Q: The target is a bacterial anaerobic ribonucleoside triphosphate reductase.

Target sequence: MTPHVMKRDGCKVPFKSERINEAILRAAKAAGVDDADYCATVAEVVSQQMQGRAQVDISEIQTAVENQLMSGPYKQLARAYIEYRHDRDSQREKRGRLNQEISRPG

Starting binder: SEDEAERAVAQLLLELHQLIPQGAPRRRVRRAERRLRRELRRYSSPRIARVRAILERIMRRYWRAEAAQ

Structure prediction before any mutation:
């Protein structure tokens, strides 16, 4: 099964559980959680939840990951993942405003 | 069906991640492992192969820790 993921910038990419795993592993590193097998497990569980979908928004995937991590044994991992998502949203917003001001003709 | 097997596999794998760190009795861990291996034999897919690899790593670490006590 290979649904497509709609990213925030409008790009479509093939769905891959490896990308989910990599994102969780980044948060695990930040949180000091040394359990790569749990991260891989969550990635597979979320991938199974998206099975049968032709297209999935990236936000749906991120929310599914957050929910799974919050129900799991590492609350600090869940927090780090949620904070990472929030920081990325904030950075995109700042970048957009900066580009708009730099690009304005007047 | 394959979808039912993959759902069962996901649930059993999550159960192992709960039982082991909680110190569940060895027989409960073995039962969950045995059920998971039964489901993994029924189908072949890239997801099943990835889950099998995760299971093998989890159980190797578990038995190594058990032997060290």

All structures and outcomes here are model predictions, not experimental measurements.

What does the binder mutation L13→F do?

A: It is predicted to impair binding severely. L13 rests against the target's T41, whereas the phenylalanine design has no reliable placement. A rigid aromatic ring may be too bulky for that spot on the first helix.

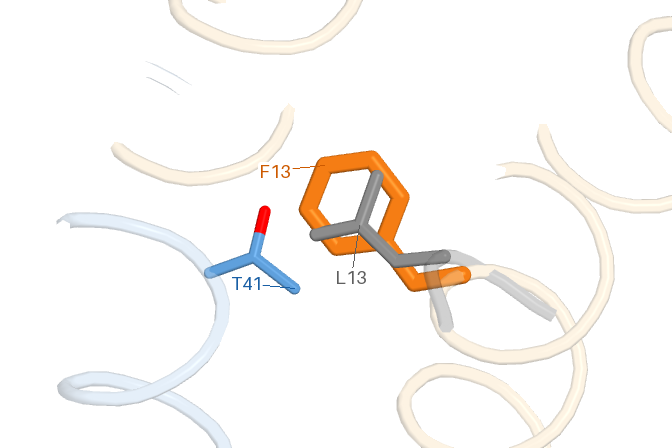
L13→F overlaid on the earlier pose beside target T41, with the old side chain gray, the new one orange and the target blue. Each close-up shows one of several predicted models, with close polar atoms joined by dashes; only those that persist from model to model count as bonds in the text.

Q: What about D3→Q, near the binder's N-terminus?

A: Predicted binding is essentially unchanged, so the starting design remains the current lead. The aspartate only grazes target Q48 and Q51, and the glutamine grazes Q51. Binder R47 gains a hydrogen bond to Q51, to no evident benefit.

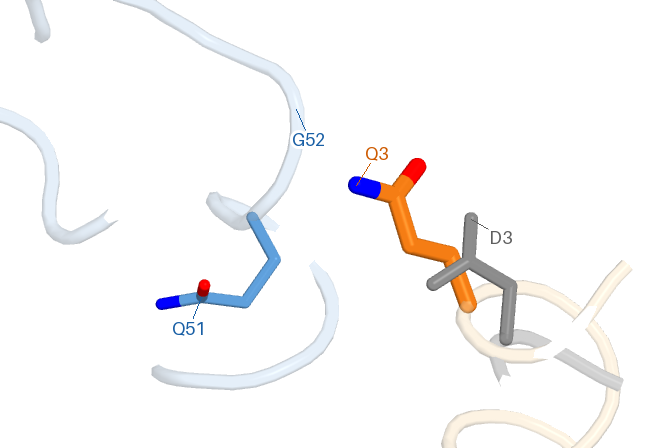
D3→Q with target Q51 and G52.

Q: And I58→V, in the third helix?

A: This design is a better predicted binder and becomes the current lead. Valine, one carbon smaller, still lies against target D37. Binder R47 gains a hydrogen bond to target Q51 and binder R61 a salt bridge to target D35, though binder R57 loses its packing on D37. The smaller side chain may let the helix settle more comfortably.

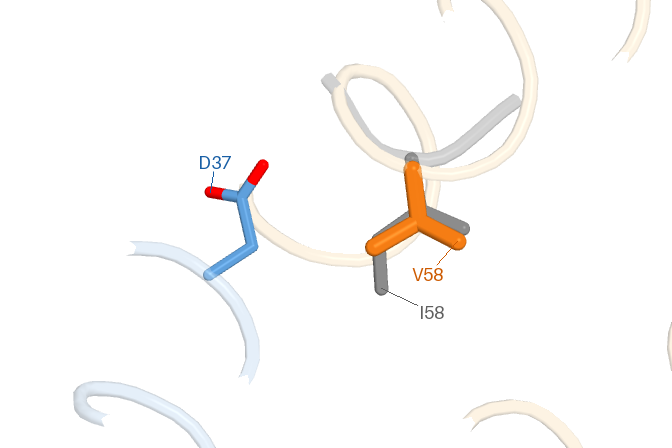
I58→V with target D37.

Q: How do D3→R, R7→T and R57→Y fare together?

A: Predicted binding is greatly reduced, and no dependable pose emerges. In the current lead, D3 brushes target Q48, R7 packs against it, and R57 forms a salt bridge with target D37. Tyrosine cannot supply that positive charge, but any of the mutations could be responsible.

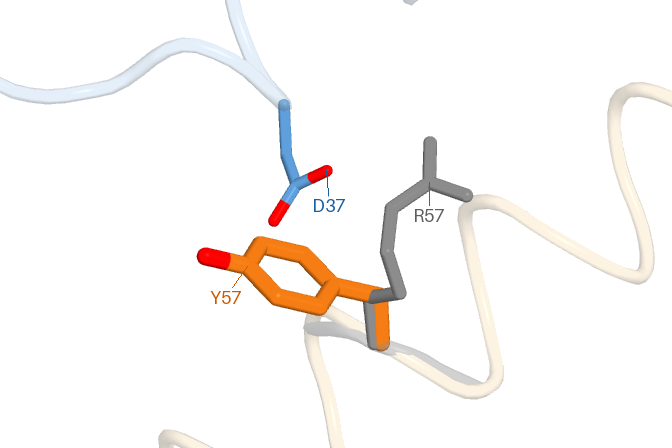
R57→Y overlaid on the earlier pose, with target D37.

Q: What happens with E6→H, L13→T and L14→F?

A: The combination is predicted to be very harmful, leaving the binder's position uncertain. E6 hardly reaches target Q48, but both leucines contact target T41, and L14 also meets V45 and Q68. Reshaping these neighbors together may spoil a hydrophobic patch, though no mutation can be singled out.

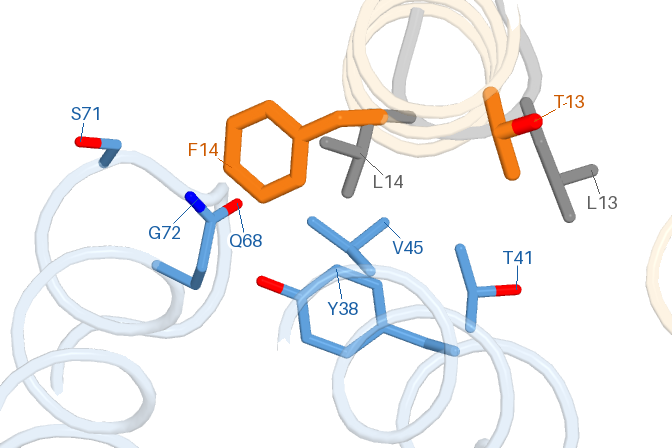
L14→F and L13→T with target Y38, T41, V45, Q68, S71 and G72.

Q: What does R47→S do in the third helix?

A: It is predicted to be harmless, and the current lead stays. The arginine forms a salt bridge with target E44, lies against Q48 and Q51, and hydrogen-bonds to Q51. Serine instead hydrogen-bonds to E44 and Q48, so a small polar group seems an adequate substitute. Meanwhile, binder I54 gains packing on target D37 and binder R50 loses it on E44.

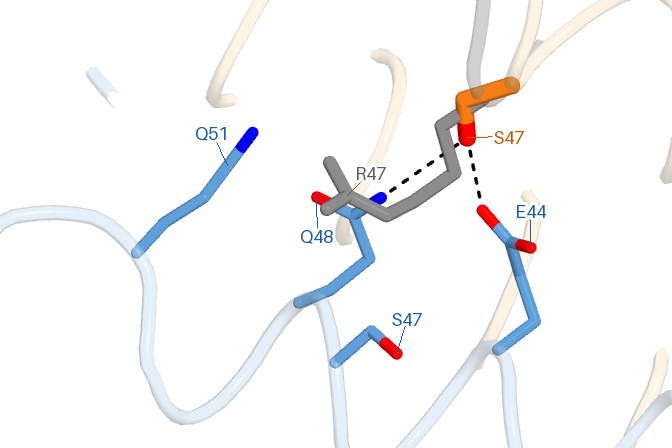
Binder R47→S with the target's E44, S47, Q48 and Q51.

Q: And L14→F paired with H17→Q?

A: Predicted binding stays about level, and neither is kept. Phenylalanine trades the leucine's contacts with target T41 and V45 for Y38, V42 and G72, retaining Q68. Glutamine gives up the histidine's packing on target D37, Y38 and T41, but preserves the hydrogen bond to T41 and adds one to the Y38 backbone. Position 14 can therefore take a ring, at least in this pairing.

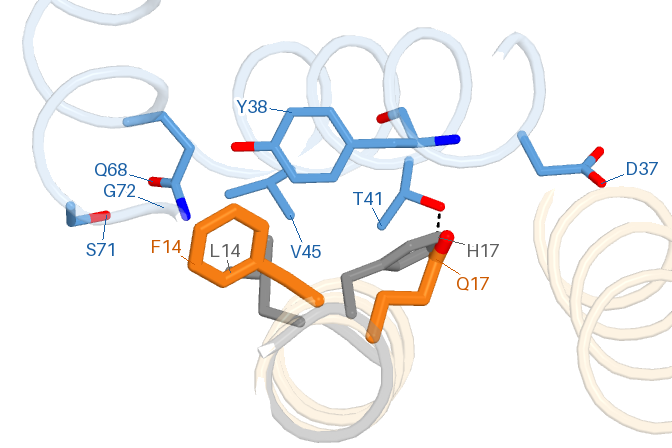
L14→F and H17→Q with target D37, Y38, T41, V45, Q68, S71 and G72.

Q: What comes of E6→K, I54→T and V58→K?

A: This is a much poorer predicted binder. K6 skims target Q48 as the glutamate did, and K58 replaces packing on target D37 with a salt bridge, but T54 loses the isoleucine's hold on A40. The binder shifts, with its Q18 and P21 engaging target Y38, P73 and Y74 while its L13 leaves T41 and its R47 leaves Q48 and Q51. The new charge pair apparently cannot offset these losses.

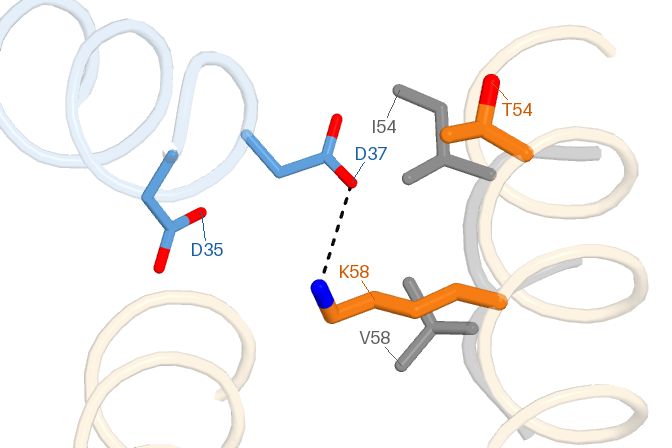
I54→T and V58→K with target D35 and D37, the old binder overlaid on the new pose.

Q: How about D3→Q, E6→N and P21→H?

A: Together they are predicted to improve binding, and all are carried into the current lead. Q3 remains peripheral, while N6 settles against target Q48, which the glutamate scarcely reached. Where proline only brushed target P73, H21 packs against P73 and Y74, ring-shaped partners suited to histidine. Binder R57 also regains packing on target D37. D3→Q was neutral earlier, which points toward the other mutations without separating them.

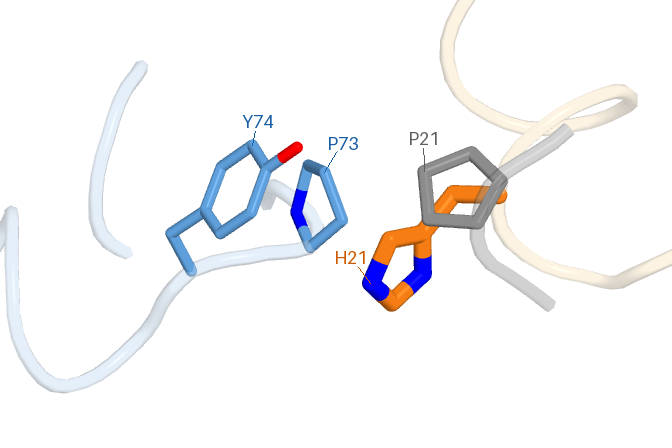
P21→H with target P73 and Y74.

Q: Does R27→A, in the second helix, matter?

A: Predicted binding is unaffected, and the mutation is not kept. Neither side chain makes lasting contact with the target.

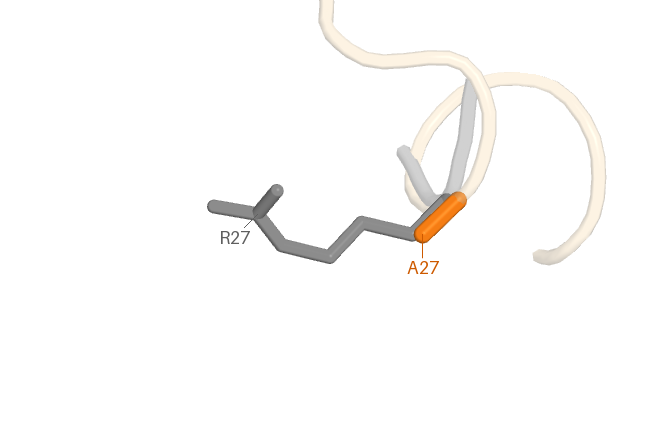
R27→A, with no target residue near enough to draw.

Q: What about H17→Y?

A: Predicted binding is sharply reduced. Histidine nestles against target D37, Y38 and T41 and hydrogen-bonds to T41. Tyrosine keeps Y38 but bonds to D35 instead. Binder A10 gains contact with target E44, while binder R47, R50 and V58 lose packing. Since the glutamine design preserved the T41 bond and was tolerated, that bond and a modest size may be what this position needs.

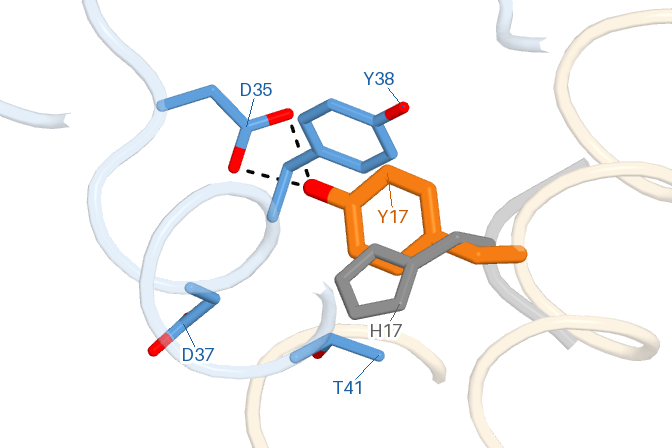
H17→Y with target D35, D37, Y38 and T41.

Q: And H17→Y alongside I54→H and R57→H?

A: This too is predicted to impair binding heavily, with no trustworthy pose. Besides H17, it replaces the isoleucine on target A40 and the arginine paired with target D37. Tyrosine alone was already very harmful, so this reveals little about the new histidines.

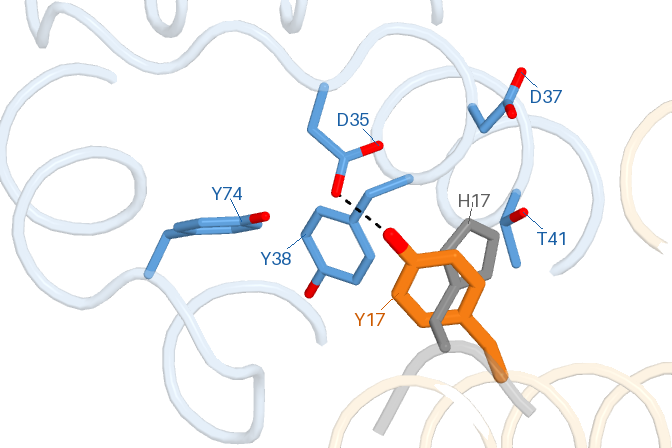
H17→Y with target D35, D37, Y38, T41 and Y74.

Q: What do Q18→H and R47→S do together?

A: Predicted binding is improved, making this design the current lead. Q18 grazed target G72, while H18 lightly touches Y38, S71, G72 and P73. Binder S47 again replaces the arginine's contacts with hydrogen bonds to target E44 and Q48. Binder Q3 now packs against target Q51 and binder R7 bonds to the backbone of Q48 and Q51, though binder L14 and R50 lose some packing. R47→S alone was neutral in an earlier design, so the gain may come from H18 or from the combination.

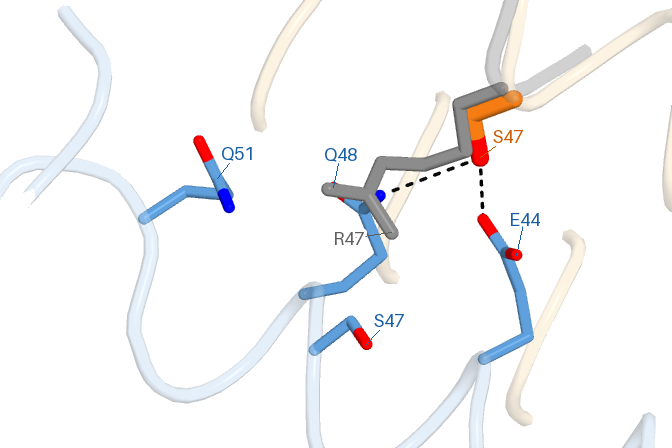
Binder R47→S with the target's E44, S47, Q48 and Q51.

Q: How do L14→R and V51→F fare?

A: The design is a poorer predicted binder. Arginine keeps target V45 and hydrogen-bonds to Q68 and S71, but gives up the leucine's contacts with Y38 and T41. F51 presses against target E44 and Q48, where valine merely brushed E44. Binder Q3 loses its packing on Q51, and binder A10 and S47 lose their links to E44. Either the charge at 14 or the bulk at 51 could be the cost.

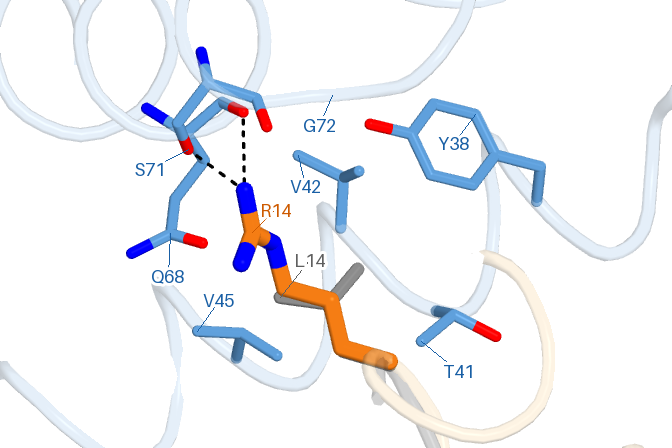
L14→R with target Y38, T41, V42, V45, Q68, S71 and G72.

Q: What about Q11→I with I54→H?

A: The pair is predicted to be highly harmful, and the binder has no well-defined placement. Q11 only skims target V45, whereas I54 sits against D37 and A40. That makes the larger, more polar histidine the likelier cause, though it is not isolated.

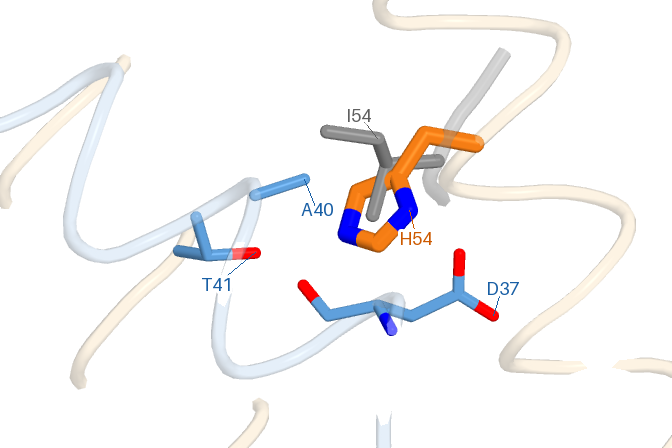
I54→H overlaid on the earlier pose, with target D37, A40 and T41.

Q: And R30→E with L40→M?

A: These are predicted to be harmless, and the current lead stands. Both lie in the second helix, without sustained target contact before or after, which probably explains why even a charge reversal is tolerated.

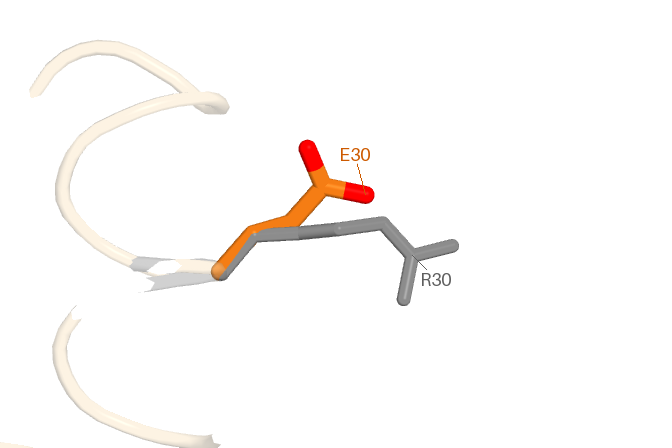
R30→E, with no target residue near enough to draw.

Q: What follows from H18→Q and I54→N?

A: Predicted binding is strongly reduced. Q18 loses the histidine's light touch on target Y38. N54 stays against target D37 and hydrogen-bonds to its backbone and to T41, but leaves A40. Those bonds may be a poor exchange for hydrophobic packing, although reverting position 18 could also contribute.

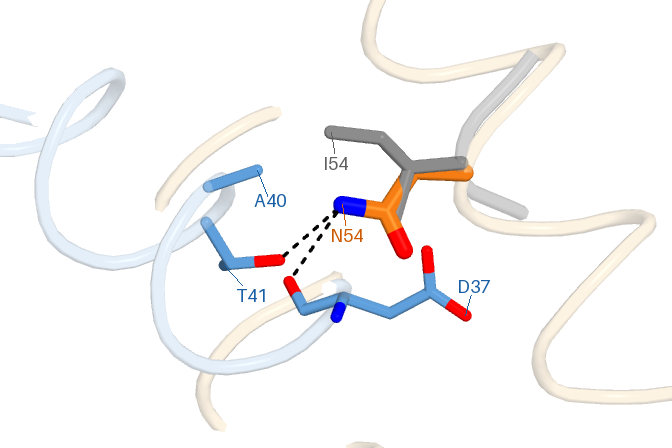
I54→N with target D37, A40 and T41.

Q: What does L13→M do?

A: Predicted binding is much the same, so leucine stays. Methionine lies against target T41 just as leucine does. Unlike phenylalanine, it is slim and flexible, which may let it fit.

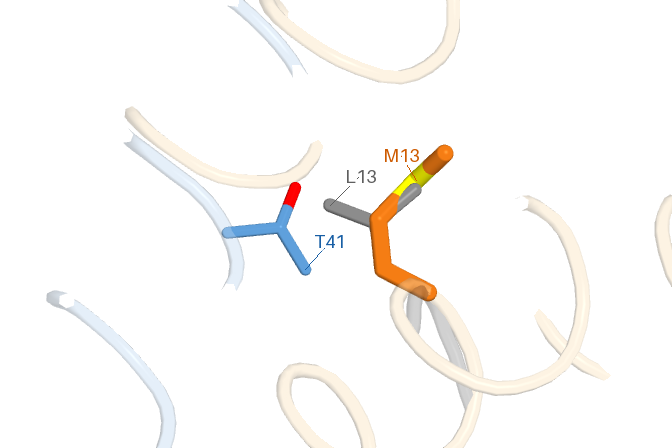
L13→M with target T41.

Q: Which design is best overall?

A: The current lead, carrying D3→Q, E6→N, Q18→H, P21→H, R47→S and I58→V. It is a far better predicted binder than the starting design, and its interface is modelled with confidence.

Final binder: SEQEANRAVAQLLLELHHLIHQGAPRRRVRRAERRLRRELRRYSSPSIARVRAILERVMRRYWRAEAAQ

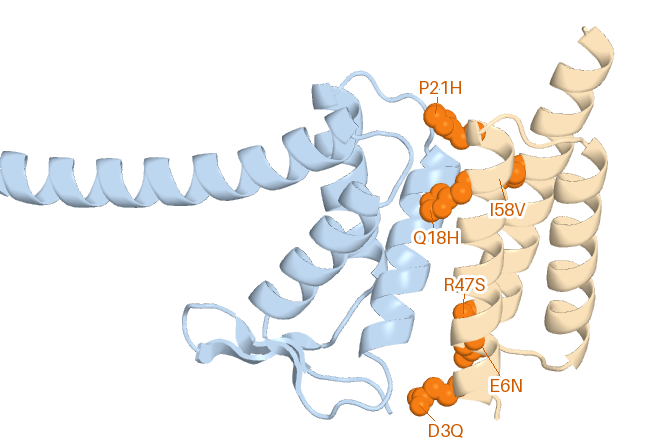
The final complex, with the target pale blue, the binder pale orange and the mutated side chains as orange spheres.

Q: What does this target want from a binder?

A: The predictions favor laying the binder's first and third helices along the target helix that runs through D37 to Q48. At the center, they favor nonaromatic hydrophobic side chains: leucine or methionine at 13 against T41, isoleucine at 54 against D37 and A40, and valine over isoleucine at 58. Binder A10 and L14 cover target V45, and position 17 suits histidine, or possibly glutamine, hydrogen-bonded to T41.

Around that center, binder R50 pairs with target E44, and binder R57 and R61 with D37. Serine or arginine serves at 47. At one end, binder Q3, N6 and R7 meet target Q48 and Q51; at the other, binder H21 rests on P73 and Y74, with H18 nearby. The second-helix positions tried appear to matter little.

The predictions argue against phenylalanine at 13 and tyrosine at 17. They also discourage polar replacements at 54, removing R57, and arginine at 14 with phenylalanine at 51, though that evidence comes only from combined mutations. New hydrogen bonds or salt bridges that come at the expense of central packing tend not to improve predicted binding.